# Nanobody mutations against a Bacteroidota dehydratase

The target is 3-hydroxyacyl-[acyl-carrier-protein] dehydratase from Bacteroidota, or possibly one domain of it.

Target sequence: MLIPHFYSVKEFNFTDNQLKSIIELNPEHDVFKGHFPNNPVTPGVCMLQILKELTEQATNTNLFIKECSNVKFMALINPEVNPILEITIDINPLEENFKIKASASFNETVALKVNALLTQQL

Starting nanobody, numbered sequentially like the target: QVQLVESGGGLVQAGGSLRLSCVVSGSIFRGSYLGWYRQAPGKQRELVAAIFYYGAKIYVDSVKGRFTISKDNAKKTVYLQMNSLKPEDTADYFCNLLNLADGGKSVWGQGTQVTVSS

Predicted starting complex, target first:
Amino acid sequence: MLIPHFYSVKEFNFTDNQLKSIIELNPEHDVFKGHFPNNPVTPGVCMLQILKELTEQATNTNLFIKECSNVKFMALINPEVNPILEITIDINPLEENFKIKASASFNETVALKVNALLTQQL
Amino acid sequence: QVQLVESGGGLVQAGGSLRLSCVVSGSIFRGSYLGWYRQAPGKQRELVAAIFYYGAKIYVDSVKGRFTISKDNAKKTVYLQMNSLKPEDTADYFCNLLNLADGGKSVWGQGTQVTVSS
């Protein structure tokens, strides 16, 4: 975990190349103090980092985000109001790499959709 | 400690171009994720583009094909080339550094205003 204490994994179910996970964001994390005072919003890069880290856990493989396609932030994630995120990641092996299709939701609201290529080598 | 200074904003006609610059002071530029965010009046700050320390780039769909992020390691500078600008690109643009070596600390610049007139 490159951002220590940023989130915790509450559920982690990886079957048939699909990860379904529930995570809890830490609203007290220092990342939120600069983003924004009295109105915390989870930075988009931090969400991408979480998706990479969950994929690393599911595959037991160290990975790097090589490229992203179809990156859509559809709702803001306030960790004080909606700290519980439901994560779905379709993880498809491609040679030594993984193509993922991911979404993050809170209460039935889809906040993020990402397609990405994750690589074991830079 | 680490400071970010944005420049290059201004007023431009729709269809025009601007190049934003973000100069990073401090020792951790190479090991950090760097990104551009924007905040329109009355809206929350949102990711536009990011460049990872190993050179990979990401763009949100609304700017893909129009904006290009790049960096110059020697100058410790991150750029955002914005082409084919639209009125909906009007916002304050902020540079962000996510320090992977220091607990994932996030540092922001003061912003640079971009106004795209129709």
């Amino acid at each position: 975990m490159l951002i220590p204490h940023f989130y915790s994994v509450k559920e982690f179910n990886f079957t048939d190349n699909q990860l379904k996970s529930i995570i809890e964001l830490n609203p007290e994390h220092d990342v939120f103090k600069g983003h924004f005072p009295n109105n915390p919003v989870t930075p988009g890069v931090c969400m991408l980092q979480i998706l990479k880290e969950l994929t690393e856990q599911a595959t037991n493989t160290n990975l790097f985000i090589k490229e992203c396609s179809n990156v859509k932030f559809m709702a803001l994630i306030n960790p004080e109001v909606n700290p519980i995120l439901e994560i779905t990641i379709d993880i498809n092996p491609l040679e030594e790499n993984f193509k993922i299709k991911a979404s993050a939701s809170f209460n039935e609201t889809v906040a993020l959709k990402v397609n990405a290529l994750l690589t074991q080598q830079l | 400690q680490v400071q970010l200074v944005e420049s290059g904003g201004g007023l431009v006609q729709a269809g025009g171009s601007l190049r934003l610059s973000c100069v990073v002071s401090g020792s951790i530029f190479r090991g950090s994720y760097l990104g551009w965010y924007r905040q329109a009046p009355g809206k929350q700050r949102e990711l536009v583009a990011a460049i990872f320390y190993y050179g990979a780039k990401i763009y949100v769909d609304s700017v893909k094909g129009r904006f290009t992020i790049s960096k110059d390691n020697a100058k410790k500078t991150v750029y955002l080339q914005m082409n084919s600008l639209k009125p909906e690109d009007t916002a304050d643009y902020f540079c962000n550094l996510l320090n992977l070596a220091d607990g994932g600390k996030s540092v922001w610049g003061q912003g640079t205003q971009v106004t795209v007139s129709s």

All structures here were modeled rather than measured, so every effect on binding is a prediction.

## Design 1: L98→G

L98→G, in CDR3, made the nanobody a far poorer predicted binder than the starting design. The leucine had rested against target C46, and with glycine no reliable pose emerged. Removing the side chain probably took away nonpolar support and loosened the loop.

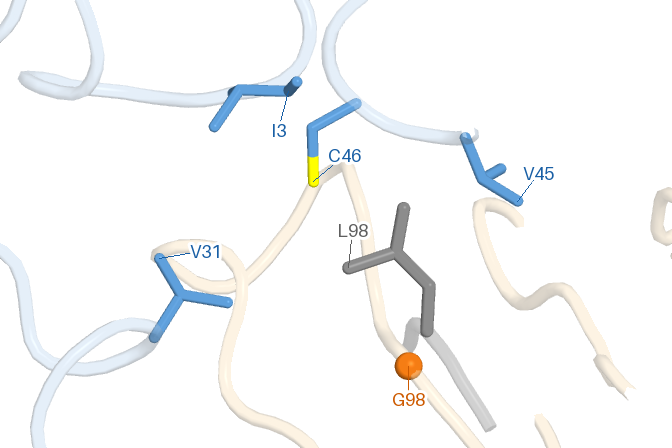
L98→G near target I3, V31, V45 and C46, with the old side chain gray, the new one orange and target residues blue. In every panel, a dashed line is a polar contact in that particular model; the text counts only contacts that most of the models share.

## Design 2: K57→H

A poorer predicted binder came from K57→H in CDR2. Lysine had grazed target E67 and C68, whereas histidine grazed only C68. Losing a positive charge near E67 may have mattered, though such faint contacts explain little.

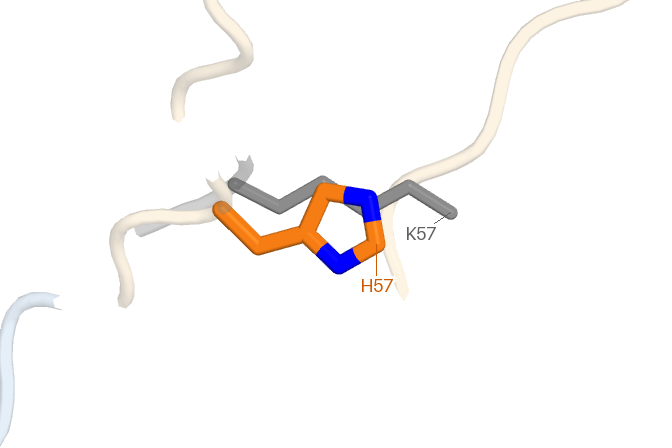
K57→H, with no target residue close enough to draw.

## Design 3: L98→R

With L98→R, the design was a much poorer predicted binder. The contact with target C46 gave way to a complex with no dependable pose. Together with glycine, the long, charged arginine suggested that this site needed a moderately sized hydrophobic side chain.

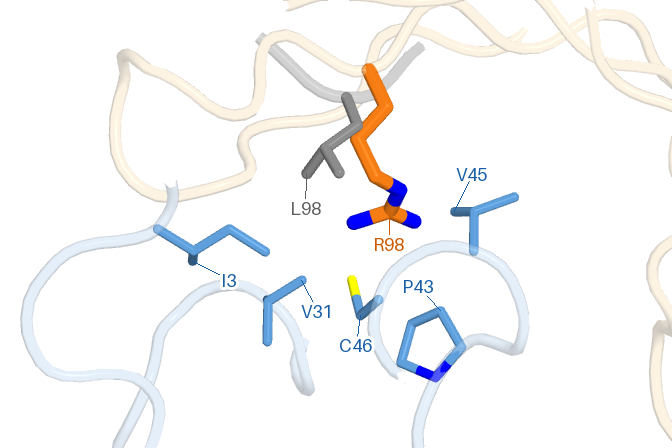
L98→R near target I3, V31, P43, V45 and C46.

## Design 4: F29→T

F29→T, in CDR1, gave a better predicted binder and was carried forward. Neither residue touched the target consistently, but the pose shifted. Binder Y37 gained a hydrogen bond to target H35 and settled against H35 and F36. Binder Y33, Q44 and L47 lost packing with target Q49, L76 and G44, respectively. The benefit was presumably indirect, perhaps through the shape of CDR1.

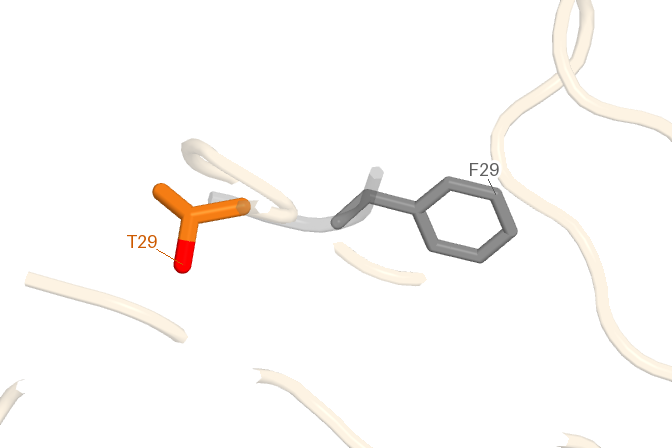
F29→T, with the old binder laid onto the new pose and no target residue near enough to draw.

## Design 5: Y54→D

The CDR2 mutation Y54→D produced a far poorer predicted binder than the best design so far. Both side chains lay against target F64, so the contacts alone did not explain the drop. A small, charged carboxylate is plausibly a worse partner for phenylalanine than an aromatic ring is.

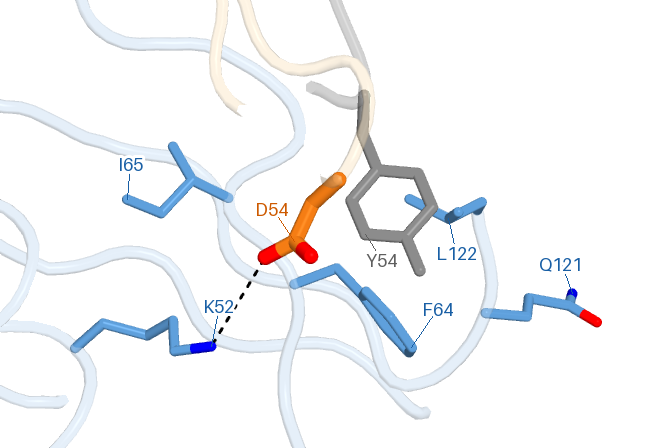
Y54→D near target K52, F64, I65, Q121 and L122.

## Design 6: F52→Y

F52→Y, also in CDR2, left a much poorer predicted binder. Phenylalanine had nestled among target V45, L48 and I65, while tyrosine held no lasting contact. Hydrogen bonds from binder Y33 to target Q49 and binder Y37 to target H35 also disappeared. The added hydroxyl probably fitted badly in this nonpolar patch.

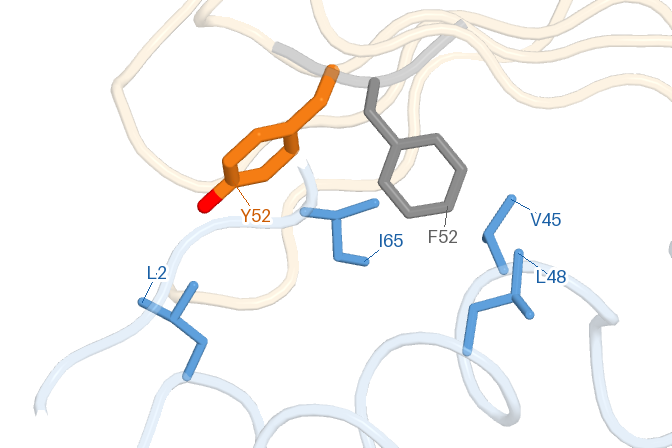
F52→Y near target L2, V45, L48 and I65.

## Design 7: Y33→E

The design carrying Y33→E in CDR1 was a far poorer predicted binder. Tyrosine had covered target V45 and hydrogen-bonded to target Q49, and glutamate sustained neither interaction. The site appeared to suit a ring with a polar tip, which can serve both neighbors at once.

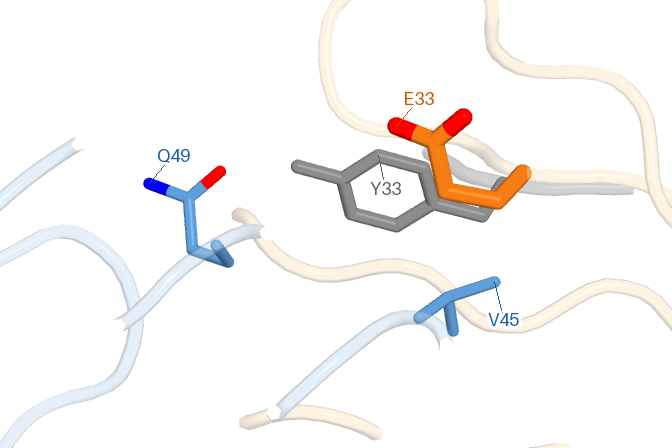
Y33→E near target V45 and Q49.

## Design 8: G103→W

G103→W, in CDR3, yielded a poorer predicted binder. Glycine had brushed target H29, D30 and V31, while tryptophan leaned on target H5 instead. The new contact may not have repaid the cost of a bulky ring in a loop that could need glycine's flexibility.

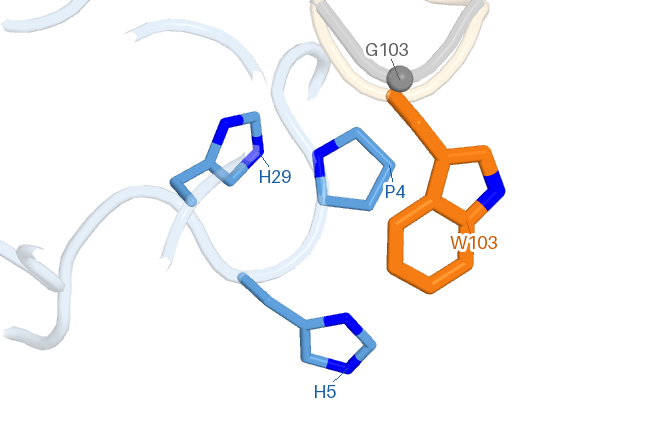
G103→W near target P4, H5 and H29.

## Design 9: R30→M

After R30→M in CDR1, the nanobody was a much poorer predicted binder. Arginine had only skimmed target Q121, and methionine found no stable partner. Elsewhere, binder Y37 lost its bond to target H35 and its packing on F36, and binder F52 left target L48. Gains at binder Q44 and Y54 did not compensate, and the effect was probably indirect.

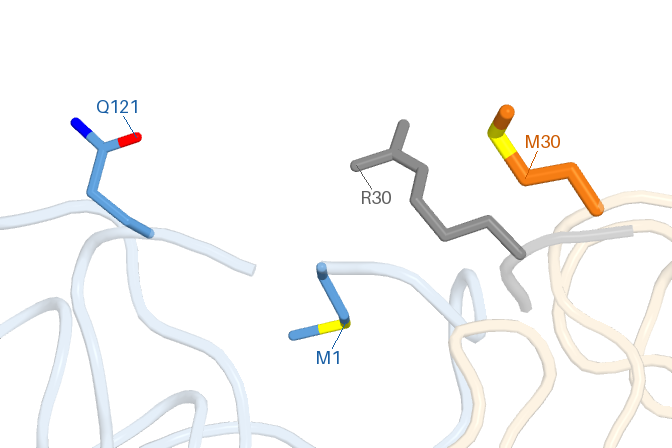
R30→M near target M1 and Q121.

## Design 10: A56→I

A far poorer predicted binder resulted from A56→I in CDR2. Alanine had sat against target I65, and with isoleucine the complex had no trustworthy pose. The larger, branched side chain may have crowded the target strand there.

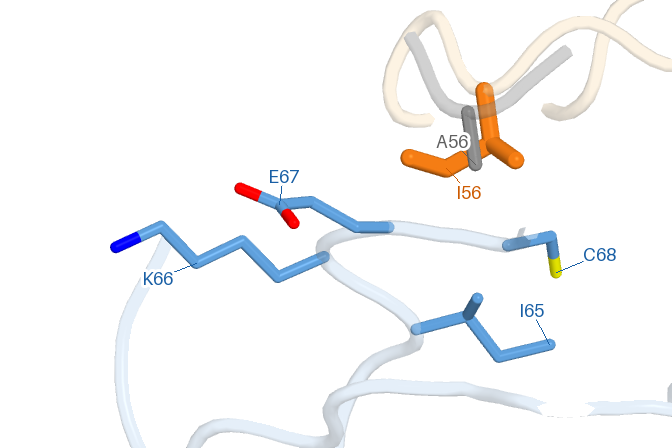
A56→I near target I65, K66, E67 and C68.

## Design 11: L100→S

L100→S, in CDR3, made for a much poorer predicted binder. Leucine had pressed against target I3 and Q49, whereas serine contacted target L2 instead. Although other binder residues picked up contacts, the small polar side chain probably could not replace leucine's nonpolar surface.

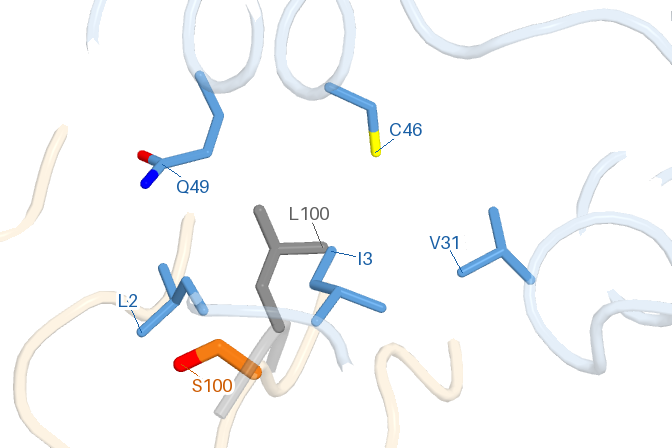
L100→S near target L2, I3, V31, C46 and Q49.

## Design 12: A56→V

A56→V gave a far poorer predicted binder. The contact moved from target I65 to K66, and binder Q44 lost its hydrogen bond to target N39. Even this modest enlargement seemed to disturb the fit, in line with the isoleucine result.

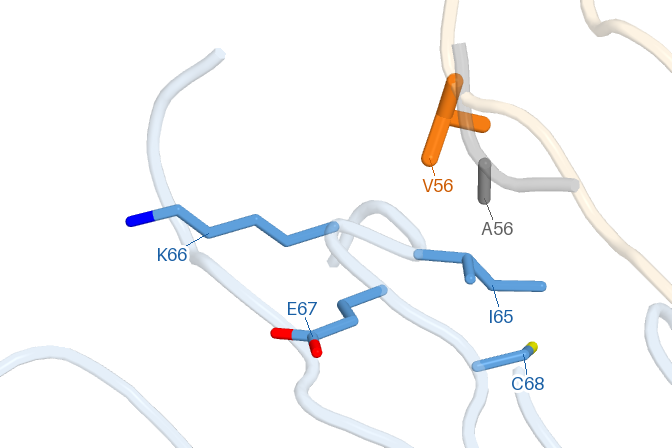
A56→V near target I65, K66, E67 and C68.

## Design 13: L100→Y

The L100→Y design was a much poorer predicted binder. Tyrosine kept leucine's partners, target I3 and Q49, so the contacts offered no clear cause. Taken with serine, the result suggested that the site favored leucine's size and aliphatic character over either a smaller polar group or a larger ring.

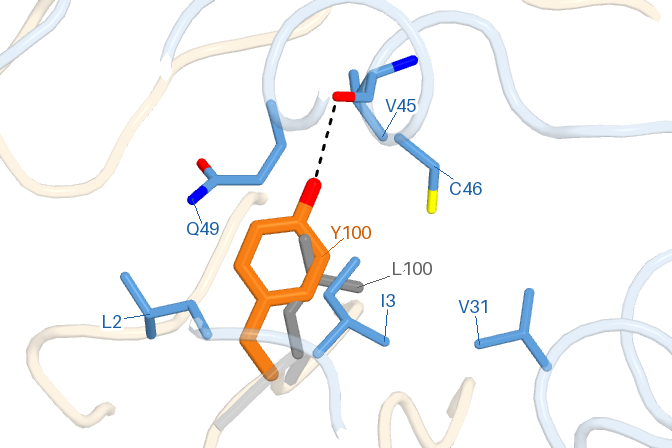
L100→Y near target L2, I3, V31, V45, C46 and Q49.

## Design 14: A56→Y

With A56→Y, the nanobody became a far poorer predicted binder. Tyrosine kept target I65, reached K66 and E67, and hydrogen-bonded to the backbone of target C68, but binder I58 lost target V71. Every larger residue tried at position 56 had fared badly, which suggested that a close approach mattered more than extra contacts.

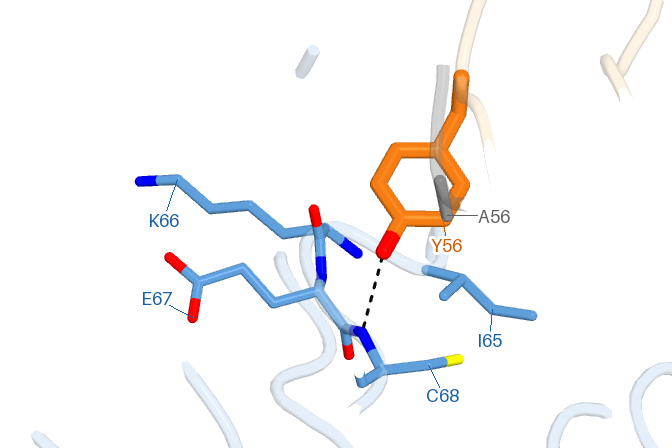
A56→Y near target I65, K66, E67 and C68.

## Design 15: Y59→R

Y59→R, in CDR2, produced a better predicted binder and joined F29→T in the best design so far. Tyrosine had lightly touched target V71 and F73, while the backbone of R59 hydrogen-bonded to the backbones of target C68 and V71. Binder Y54 also gained packing with target I65 and L122 and a bond to the I65 backbone.

In exchange, binder Y33 lost its bond to target Q49, binder Y37 left target F36, and binder F52 left target L48. Since the new bonds at position 59 used main-chain atoms, arginine probably helped by letting CDR2 lie better along the target strand.

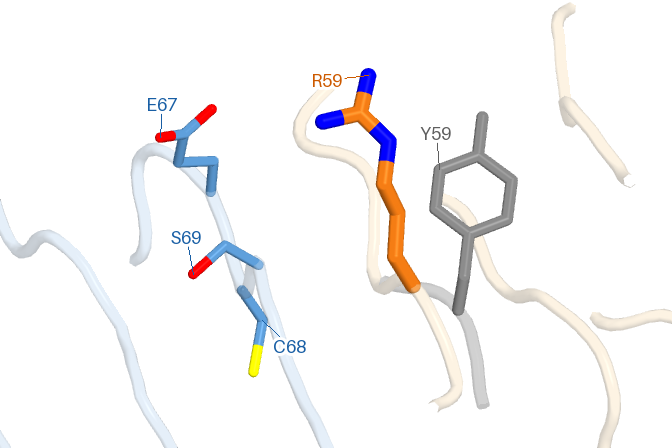
Y59→R near target E67, C68 and S69, with the old binder laid onto the new pose.

## Design 16: Y54→D

Repeated in this new background, Y54→D gave a poorer predicted binder. Tyrosine had contacted target F64, I65 and L122 and bonded to the I65 backbone, but aspartate retained only L122. Both tests suggested that this hydrophobic surface preferred a broad ring to a short acid.

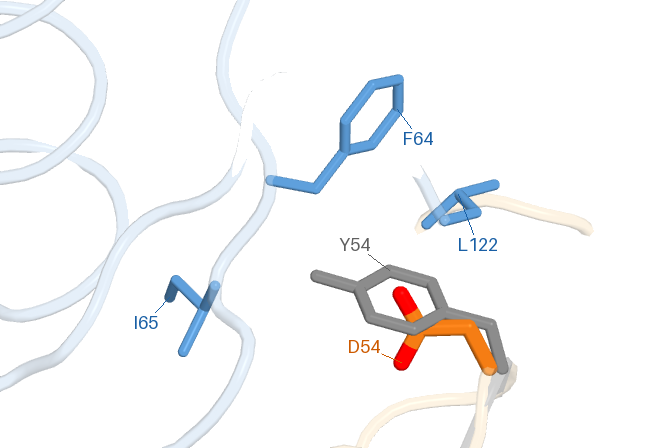
Y54→D near target F64, I65 and L122.

## Design 17: S106→V

The CDR3 mutation S106→V made a better predicted binder and was kept. Serine had scarcely reached target G34, whereas valine fitted against both V31 and G34. Binder Y33 regained its bond to target Q49, binder F52 contacted target I65, and binder D61 bonded to target N70. Valine's methyl groups probably covered this nonpolar spot better than a hydroxyl could.

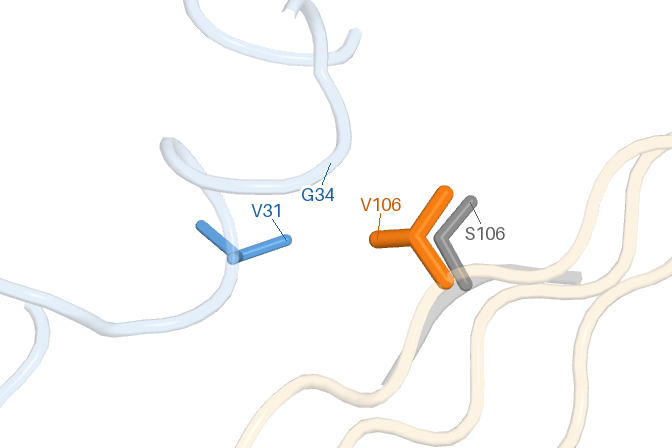
S106→V near target V31 and G34.

## The final design

The best design overall combined F29→T, Y59→R and S106→V. It was a far better predicted binder than the starting nanobody, with a confidently modeled interface.

Final sequence: QVQLVESGGGLVQAGGSLRLSCVVSGSITRGSYLGWYRQAPGKQRELVAAIFYYGAKIRVDSVKGRFTISKDNAKKTVYLQMNSLKPEDTADYFCNLLNLADGGKVVWGQGTQVTVSS

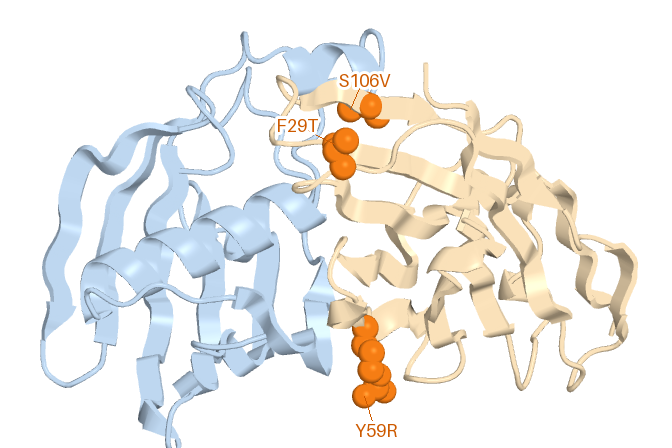
The final complex, with the target pale blue, the binder pale orange and the side chains that differ from the start as orange spheres.

## What this target wants from a binder

Along the target strand from F64 to F73, the predictions favored close backbone pairing. Binder K57, R59 and D61 supplied main-chain hydrogen bonds to target C68 and V71. Nearby, the models preferred a small alanine at binder position 56, phenylalanine at 52 against target I65, and tyrosine at 54 across target F64, I65 and L122.

Around target I3, V31 and C46, the predictions favored medium-sized aliphatic side chains: binder L98, L100 and V106. Binder Y33 suited the mixed surface of target V45 and Q49. Framework residues Y37, R45 and W108 met target F36, while binder L47 and V60 met target F73, although none of these was varied.

The predictions disfavored acids at binder positions 33 and 54, a hydroxyl on the ring at 52, added bulk at 56 or 103, and the replacements tried for either CDR3 leucine. They also favored T29 and R30 despite little direct contact, so positions at the margin of the interface deserved attention too.